# Side-chain swaps in a minibinder against an Hsp20 family protein

The target was an Hsp20/alpha crystallin family protein from Gammaproteobacteria, or possibly one domain of it.

Target sequence: MATRKIDKNDWQHYFDHLSSVMPTFLTEIEVAGLDIGDQVEGEWVPLTGISYDPNDDVLTVEIDNGKVLHNIRNPQEVVVDEDDAGLHSIEVKCGYGHLHILKLKTPLDLPPAK

Starting design, a 70-residue minibinder: PPLTPEERRYRYYRGINRALAGEFGRLVIAGRLDDAERVLEEMEALARRHPQRSFHLVARFFREDLEAAR

Computed backbone of the complex, before any changes:
């Protein structure tokens, strides 16, 4: 298992590609910070999309076809954990002192971006 | 709801981790950094005994927060 930091200039393209090829996955969303401790925002909920809007500087995690949106404002760092089985988790540090963790229940075998 | 043994174990230790995380944040905000260090050491030990990815990620993130507060 290896961690890889995604360059900010690549975030929009990376998440557009991920969203275009991924099936609906069960995901667990954690948010950690000094002010909130470690919170579970969603437990094995259907992940249906992820996008980054560079104009608003917001990374949006779409749950259940848009019924719930988990917005990460001012994302500072995006790190993915992947191996030969695929993508296991996505971690996002934000400018408000929080770490957001999207854990995939089943690794996603992500084909190369084109 | 039918949980696998692994899911049941994860939820048990996640509950302990969440209690420690809440205590850690409160101690850092109160400026009680030596007490916060002891709580973080418990979180790090829990992460080592249960090598689930998110426990390690949260403990590492909080270690950075503690170092910044000192």
């Amino acid at each position: 298992m290896a961690t890889r930091k995604i360059d900010k200039n690549d975030w929009q393209h990376y998440f557009d590609h991920l969203s275009s090829v991924m099936p609906t996955f069960l995901t667990e969303i954690e948010v950690a910070g000094l002010d909130i401790g470690d919170q579970v925002e969603g437990e094995w909920v259907p992940l249906t999309g992820i996008s980054y809007d560079p104009n608003d500087d917001v990374l949006t995690v779409e749950i259940d076809n848009g019924k719930v949106l988990h917005n990460i404002r001012n994302p500072q760092e995006v790190v993915v954990d992947e191996d030969d089985a695929g993508l296991h988790s996505i971690e996002v540090k934000c400018g408000y002192g929080h770490l957001h963790i999207l854990k995939l229940k089943t690794p996603l075998d992500l084909p190369p971006a084109k | 709801p039918p949980l696998t043994p692994e899911e049941r174990r994860y939820r048990y230790y996640r509950g302990i981790n969440r209690a420690l995380a809440g205590e850690f944040g409160r101690l850092v905000i109160a400026g009680r950094l030596d007490d916060a260090e002891r709580v973080l050491e418990e979180m790090e030990a829990l992460a080592r005994r249960h090598p689930q990815r998110s426990f390690h990620l949260v403990a590492r993130f909080f270690r950075e927060d503690l170092e910044a507060a000192r």

The site consisted mostly of strands, mixing charged and hydrophobic residues, along with a loop carrying target L34. The binder met it mainly through helices 1 and 3. All structures and binding effects here were computed, and however plausible, none was measured. Each trial altered the best binder so far, called the template, and was compared with it.

## Trial 1: R14I

Binder R14, in helix 1, formed salt bridges with target E28 and E43 and rested on V40. Isoleucine was predicted to diminish binding. It only grazed target V40, and binder R18 lost its hold on target D38. The acidic pair probably needed a long, positively charged partner.

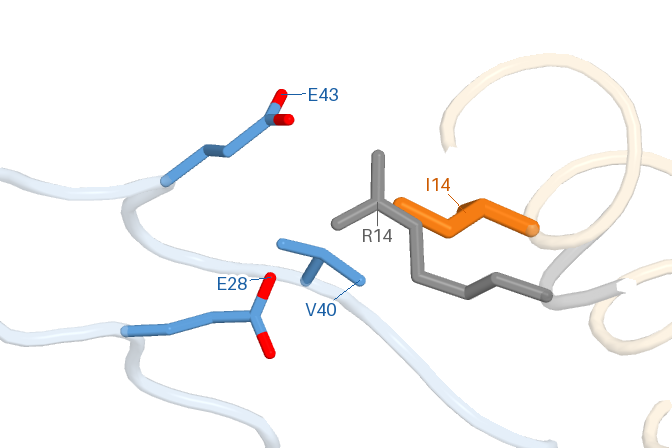
R14I beside target E28, V40 and E43, with the old side chain gray, the new one orange and target residues blue. Each close-up shows one of several predicted models, with close polar atoms joined by dashes; a bond that most other predictions lack is treated as absent in the text.

## Trial 2: L57F/E64R

In helix 3, binder L57 lay against target E91 and I101, while binder E64 paired with target K93. The predicted effect was negative. F57 added contact with target D81, and R64 bridged to target E77 but sat near the like-charged K93. Binder F62 lost target A32, suggesting disturbed packing, though neither swap could be blamed alone.

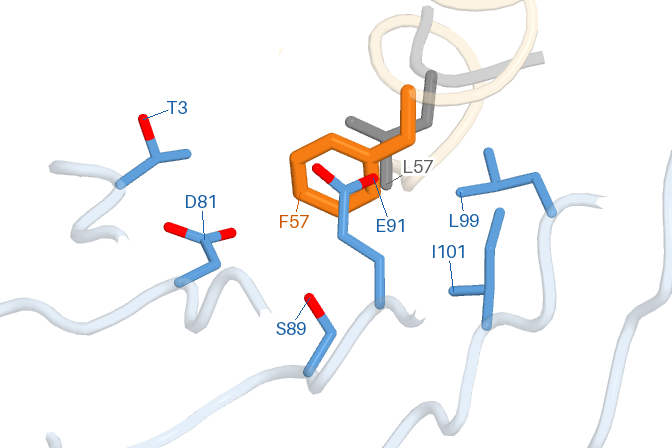
L57F with target D81, E91 and I101.

## Trial 3: F62M

Binder F62, in helix 3, covered target A32 and G33. With methionine, predicted binding was reduced. The new side chain touched target G37 instead. A flat ring probably covered these small residues better than a flexible chain could.

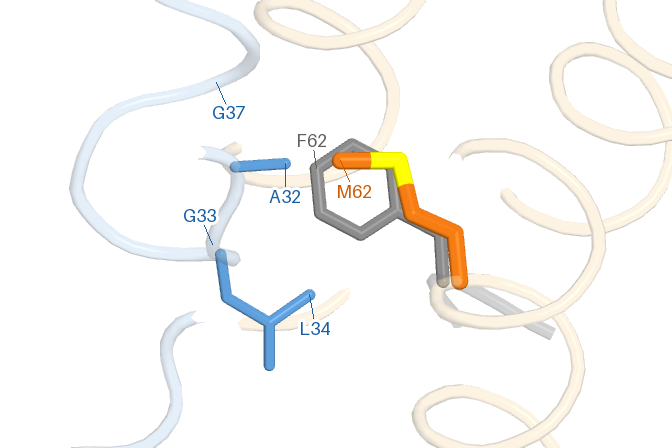
F62M near target A32, G33 and G37.

## Trial 4: L57Y/F61Y

Binder L57 touched target E91 and I101, and binder F61, a turn along helix 3, touched target K93, H98 and L99. The two tyrosines were predicted to diminish binding. Y57 hydrogen-bonded to target D81 and S89, while Y61 bonded to the backbone of target G97 and left H98. The new bonds may not have repaid the cost of removing water from the hydroxyls.

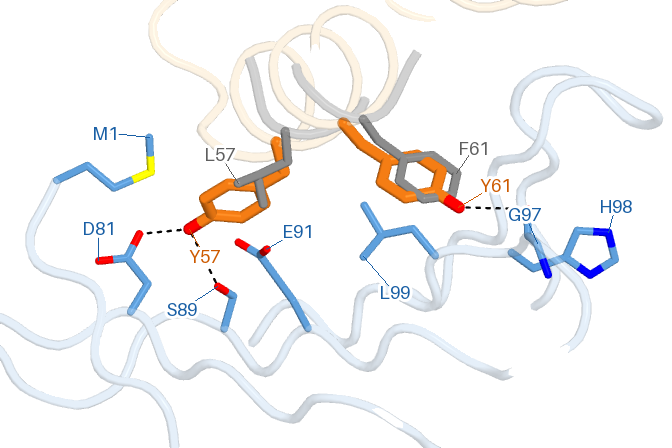
L57Y/F61Y with target D81, S89, G97 and H98.

## Trial 5: A21Q

Binder A21, in helix 1, nestled against target G37 and D38. Glutamine had a strongly negative predicted effect, and the binder could not be placed reliably. The likely cause was a lack of room where the helix approached the target backbone.

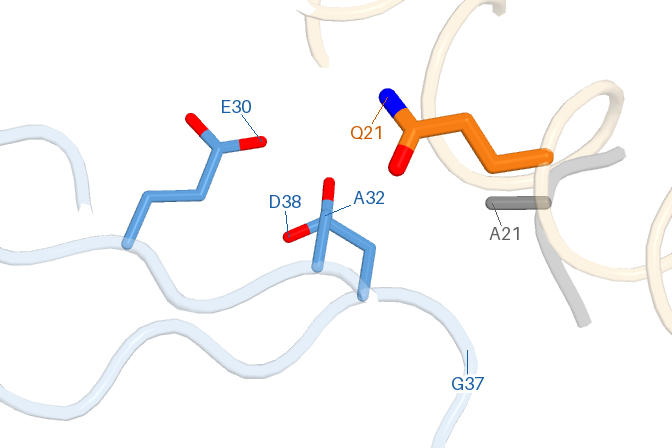
A21Q beside target A32, G37 and D38.

## Trial 6: S54R/D65H

Binder S54, in a loop, hydrogen-bonded to target E30, and binder D65, in helix 3, leaned on target L34. Predicted binding was reduced. R54 formed salt bridges with target E28 and E30, H65 stayed on target L34, and binder R53 gained a bridge to target E91. These seemingly favorable contacts did not explain the result.

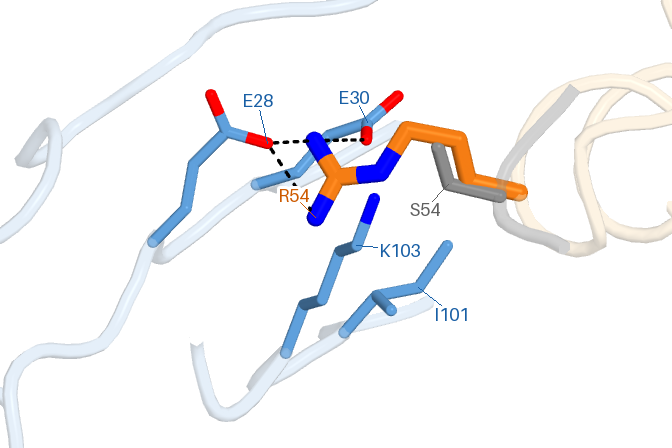
S54R with target E28, E30 and K103.

## Trial 7: F61W

The ring of binder F61 sat against target K93, H98 and L99. Tryptophan was predicted to diminish binding sharply. It touched the same residues, so the contacts offered no explanation, although the larger ring may have fitted less comfortably.

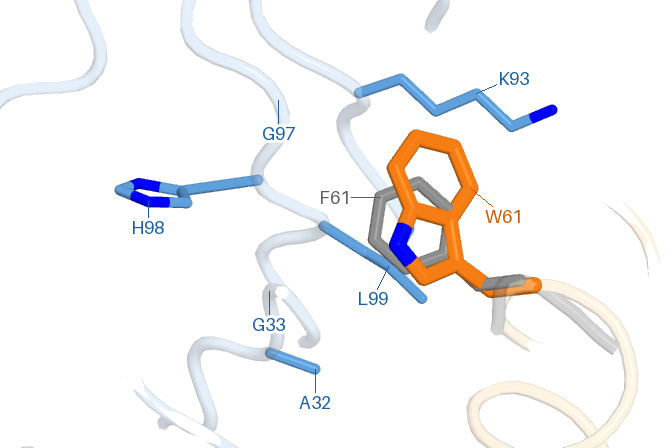
F61W among target K93, H98 and L99.

## Trial 8: F62T/D65F

Binder F62 and D65 together covered target A32, G33 and L34. Predicted binding was greatly reduced, and no dependable arrangement of the complex emerged. Losing the ring at position 62 was a plausible cause, given trial 3, but D65F could also have contributed.

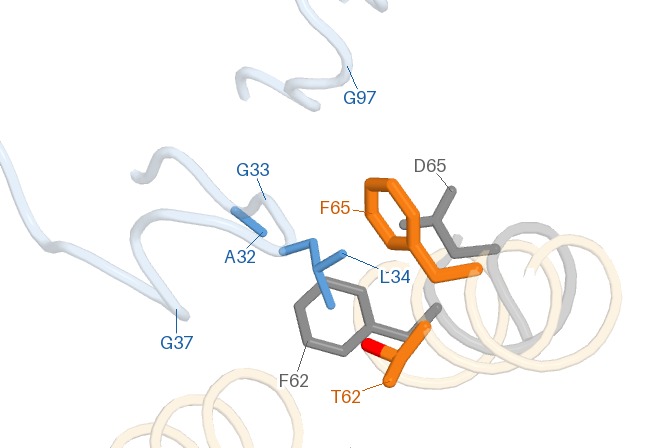
F62T/D65F near target A32, G33 and L34.

## Trial 9: P1N

Binder P1, at the amino terminus, had no lasting contact with the target. Asparagine was predicted to boost binding, and the swap entered the template. N1 made no lasting contact either, so any benefit was presumably indirect.

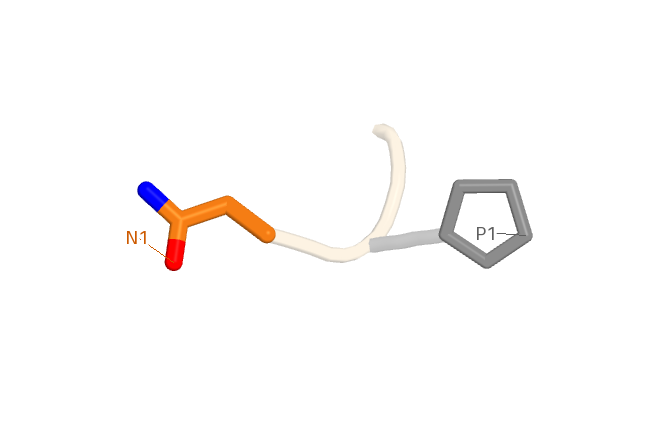
P1N, with the old binder laid onto the new pose and no target residue close enough to draw.

## Trial 10: I29E

Binder I29, in helix 1, was among the side chains gathered around target L34. The predicted effect of glutamate was negative. It no longer engaged the target consistently, probably because a carboxylate made a poor partner for leucine.

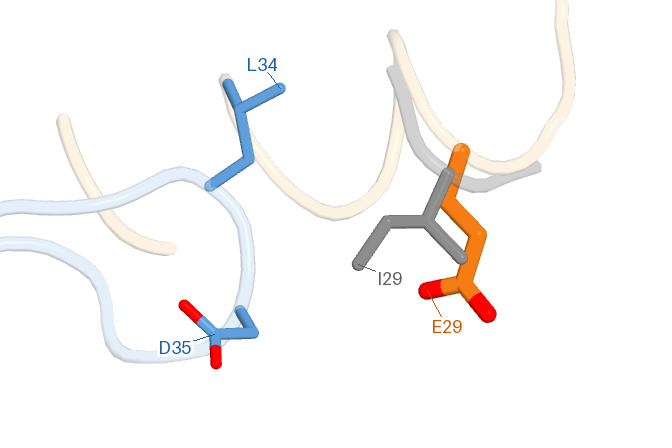
I29E beside target L34 and D35.

## Trial 11: A21F/E64K

Binder A21 touched target G37 and D38, and binder E64 formed a salt bridge with target K93. Together the swaps greatly reduced predicted binding. F21 spread onto target A32 and G33, K64 found no stable partner, and binder N17 and R18 lost hydrogen bonds to target D38 and Q39, respectively. Both crowding at helix 1 and the broken salt bridge may have mattered.

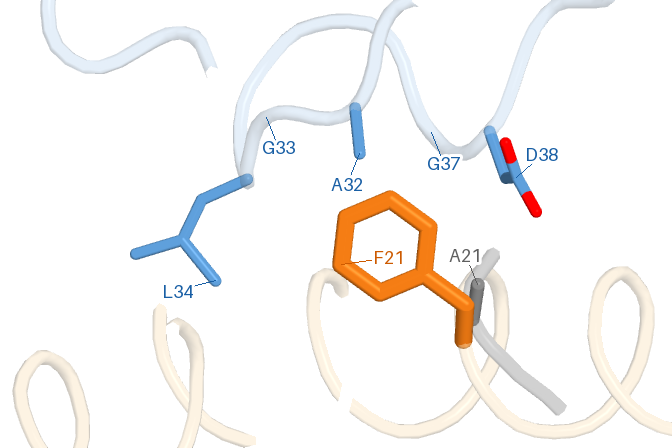
A21F with target A32, G33, G37 and D38.

## Trial 12: F61Y

In this template, binder F61 contacted target K93, G97, H98 and L99. Tyrosine on its own was predicted to diminish binding. It added hydrogen bonds to the backbone of target G97 and H98. Taken with the tryptophan result, this suggested a spot suited to phenylalanine, with little tolerance for extra bulk or polarity.

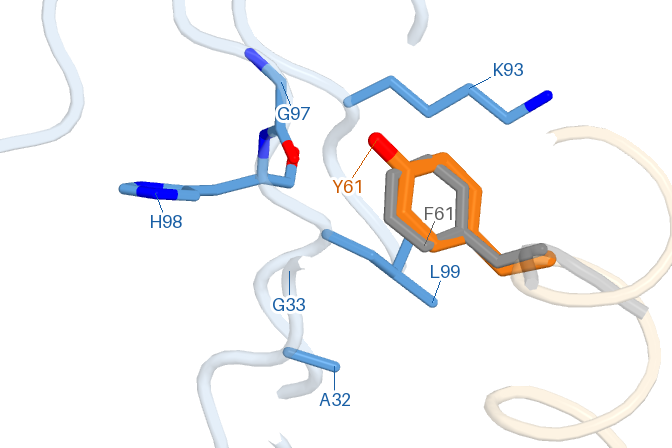
F61Y among target K93, G97, H98 and L99.

## Trial 13: R18H/A21M

Binder R18, in helix 1, hydrogen-bonded to target Q39 and the backbone of D38, next to where binder A21 met target G37. The predicted effect was strongly negative, and the binder's placement was uncertain. Shortening one side chain while enlarging its neighbor may have spoiled this close fit.

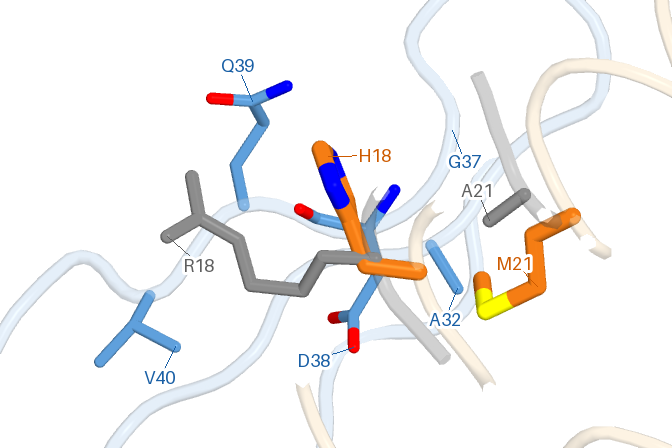
R18H/A21M beside target G37, D38 and Q39.

## Trial 14: R14E/F62D

Binder R14 bridged target E28 and E43, while binder F62 lay over target A32 and G33. The two acidic replacements were predicted to diminish binding severely. No trustworthy pose resulted. Repulsion from the target's glutamates and the loss of a hydrophobic ring were both likely, but their effects could not be separated.

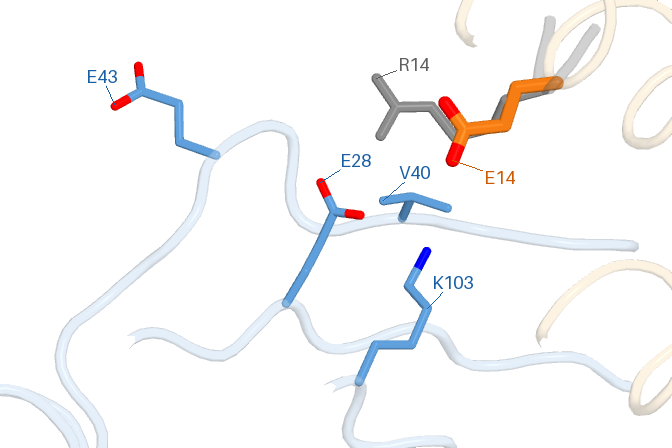
R14E with target E28, V40 and E43.

## Trial 15: A21F/I29Y

Binder A21 faced target G37 and D38, and binder I29 faced target L34. Predicted binding was much reduced. Both rings kept those partners, and Y29 also reached target D35. However, binder N17, R18 and S54 lost hydrogen bonds to target D38, Q39 and E30, respectively. The first two losses echoed trial 11, hinting that F21 wedged helix 1 away.

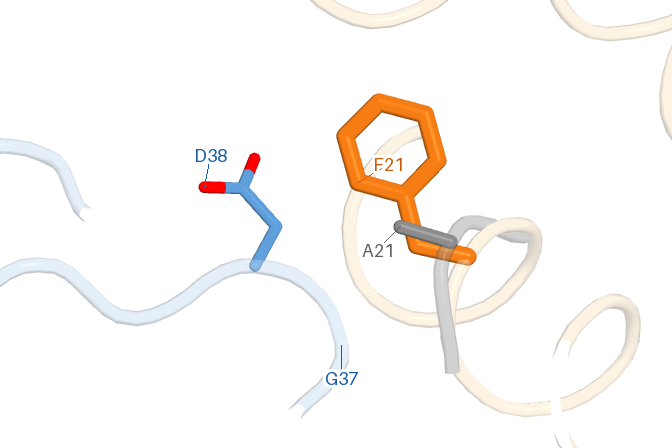
A21F beside target G37 and D38.

## Trial 16: R18H

Binder R18 lay along target D38, bonding to its backbone and to Q39. Histidine alone had a negative predicted effect. It still touched target D38, as binder V58 now did, but seemed too short to keep the hydrogen bonds. The milder loss than in trial 13 suggested that A21M had added to the damage there.

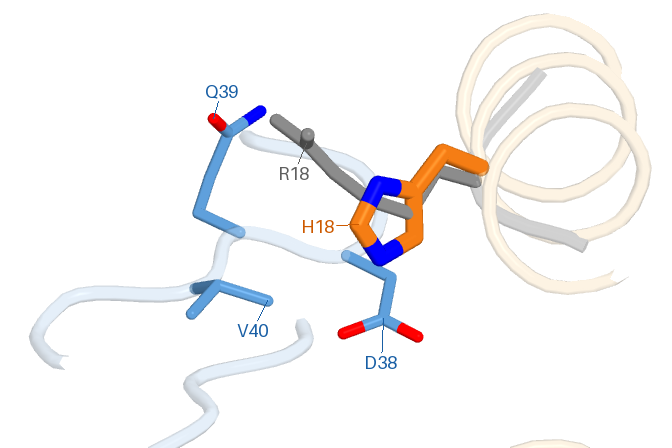
R18H with target D38, Q39 and V40.

## Trial 17: G25Y

Binder G25, in helix 1, only brushed target L34. With tyrosine, predicted binding was sharply reduced, and the complex could not be modelled with confidence. Having no side chain, glycine probably left space that the target loop needed.

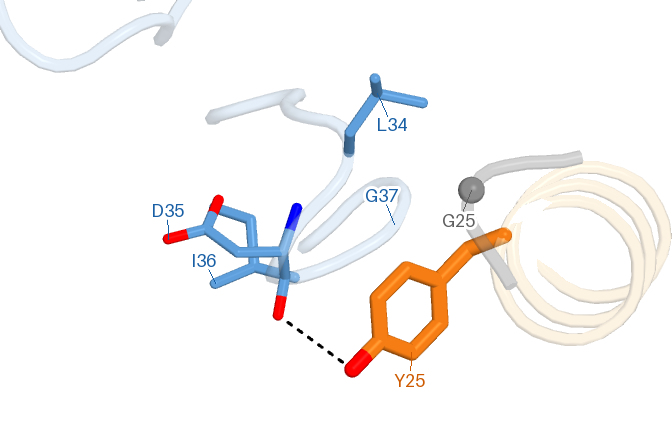
G25Y near target L34, D35, I36 and G37.

## Trial 18: R53Y/E64R

Binder R53, in a loop, had no persistent target contact in this template, while binder E64 paired with target K93. Predicted binding was improved, and both swaps joined the template. Y53 made a backbone hydrogen bond to target K103, and R64 bridged to target E77 despite the nearby positive K93. Binder R14 gained packing against target E28, while binder N17 and S54 lost their hydrogen bonds to the target.

New anchors in the loop and helix 3 may have outweighed those losses. Neither swap was tested alone, and E64R had also been part of the unfavorable pair in trial 2, so the credit belonged to the combination.

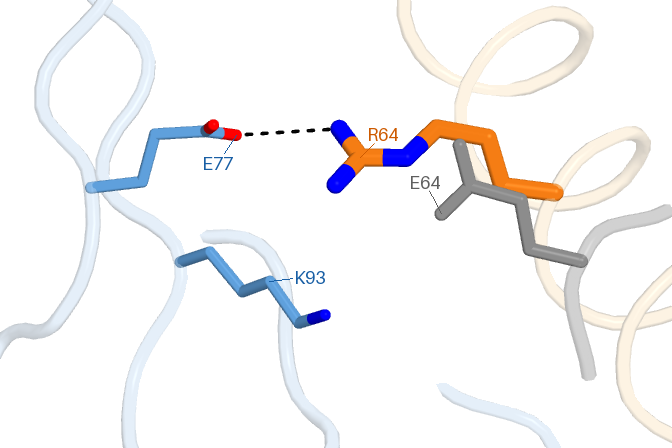
E64R with target E77 and K93.

## Trial 19: F62V

Binder F62 now covered target A32, G33 and L34. Valine was predicted to diminish binding. It made no sustained target contact, and binder A21 lost touch with target D38. Like methionine, valine apparently could not replace the ring's broad face.

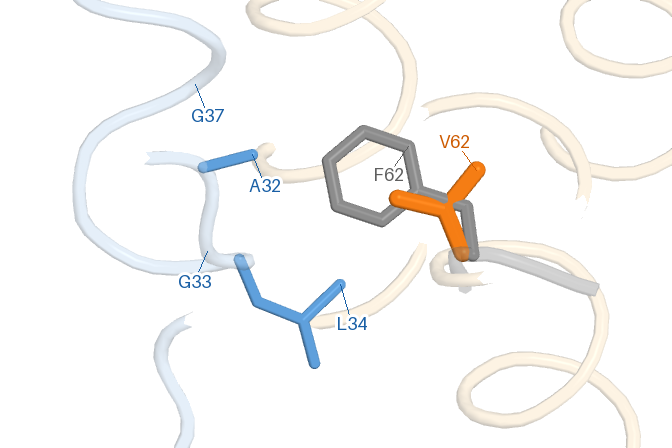
F62V near target A32, G33 and L34.

## The final design: P1N/R53Y/E64R

The best design came from trial 18. Its predicted binding was greatly improved over the start, and its interface was modelled with confidence.

Final sequence: NPLTPEERRYRYYRGINRALAGEFGRLVIAGRLDDAERVLEEMEALARRHPQYSFHLVARFFRRDLEAAR

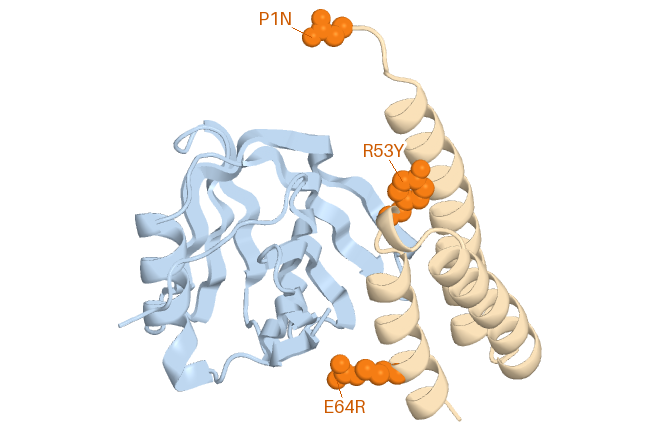
The whole final complex, with the target pale blue, the binder pale orange and the P1N/R53Y/E64R side chains as orange spheres.

## What this target wanted from a binder

On helix 1, the predictions favored long, positively charged side chains: binder R14 for target E28 and E43, and binder R18 for target D38 and Q39. They also favored small residues at binder positions 21 and 25, close to the target loop. Every design that enlarged either suffered a large predicted loss.

On helix 3, phenylalanine was preferred at binder position 61, against target K93, H98 and L99, and at position 62, over target A32, G33 and L34. Target L34 was best served by hydrophobic neighbors such as binder I29. Binder L57 was retained against target E91 and I101, although its replacements were tried only in pairs.

The predicted gains came from outside this core, through asparagine at binder position 1 and the combination of Y53 and R64. The predictions argued against filling tight spaces, exchanging the phenylalanines or placing acidic residues at binder position 29. Extra hydrogen bonds or salt bridges were not enough by themselves, since several designs gained them and still had reduced predicted binding.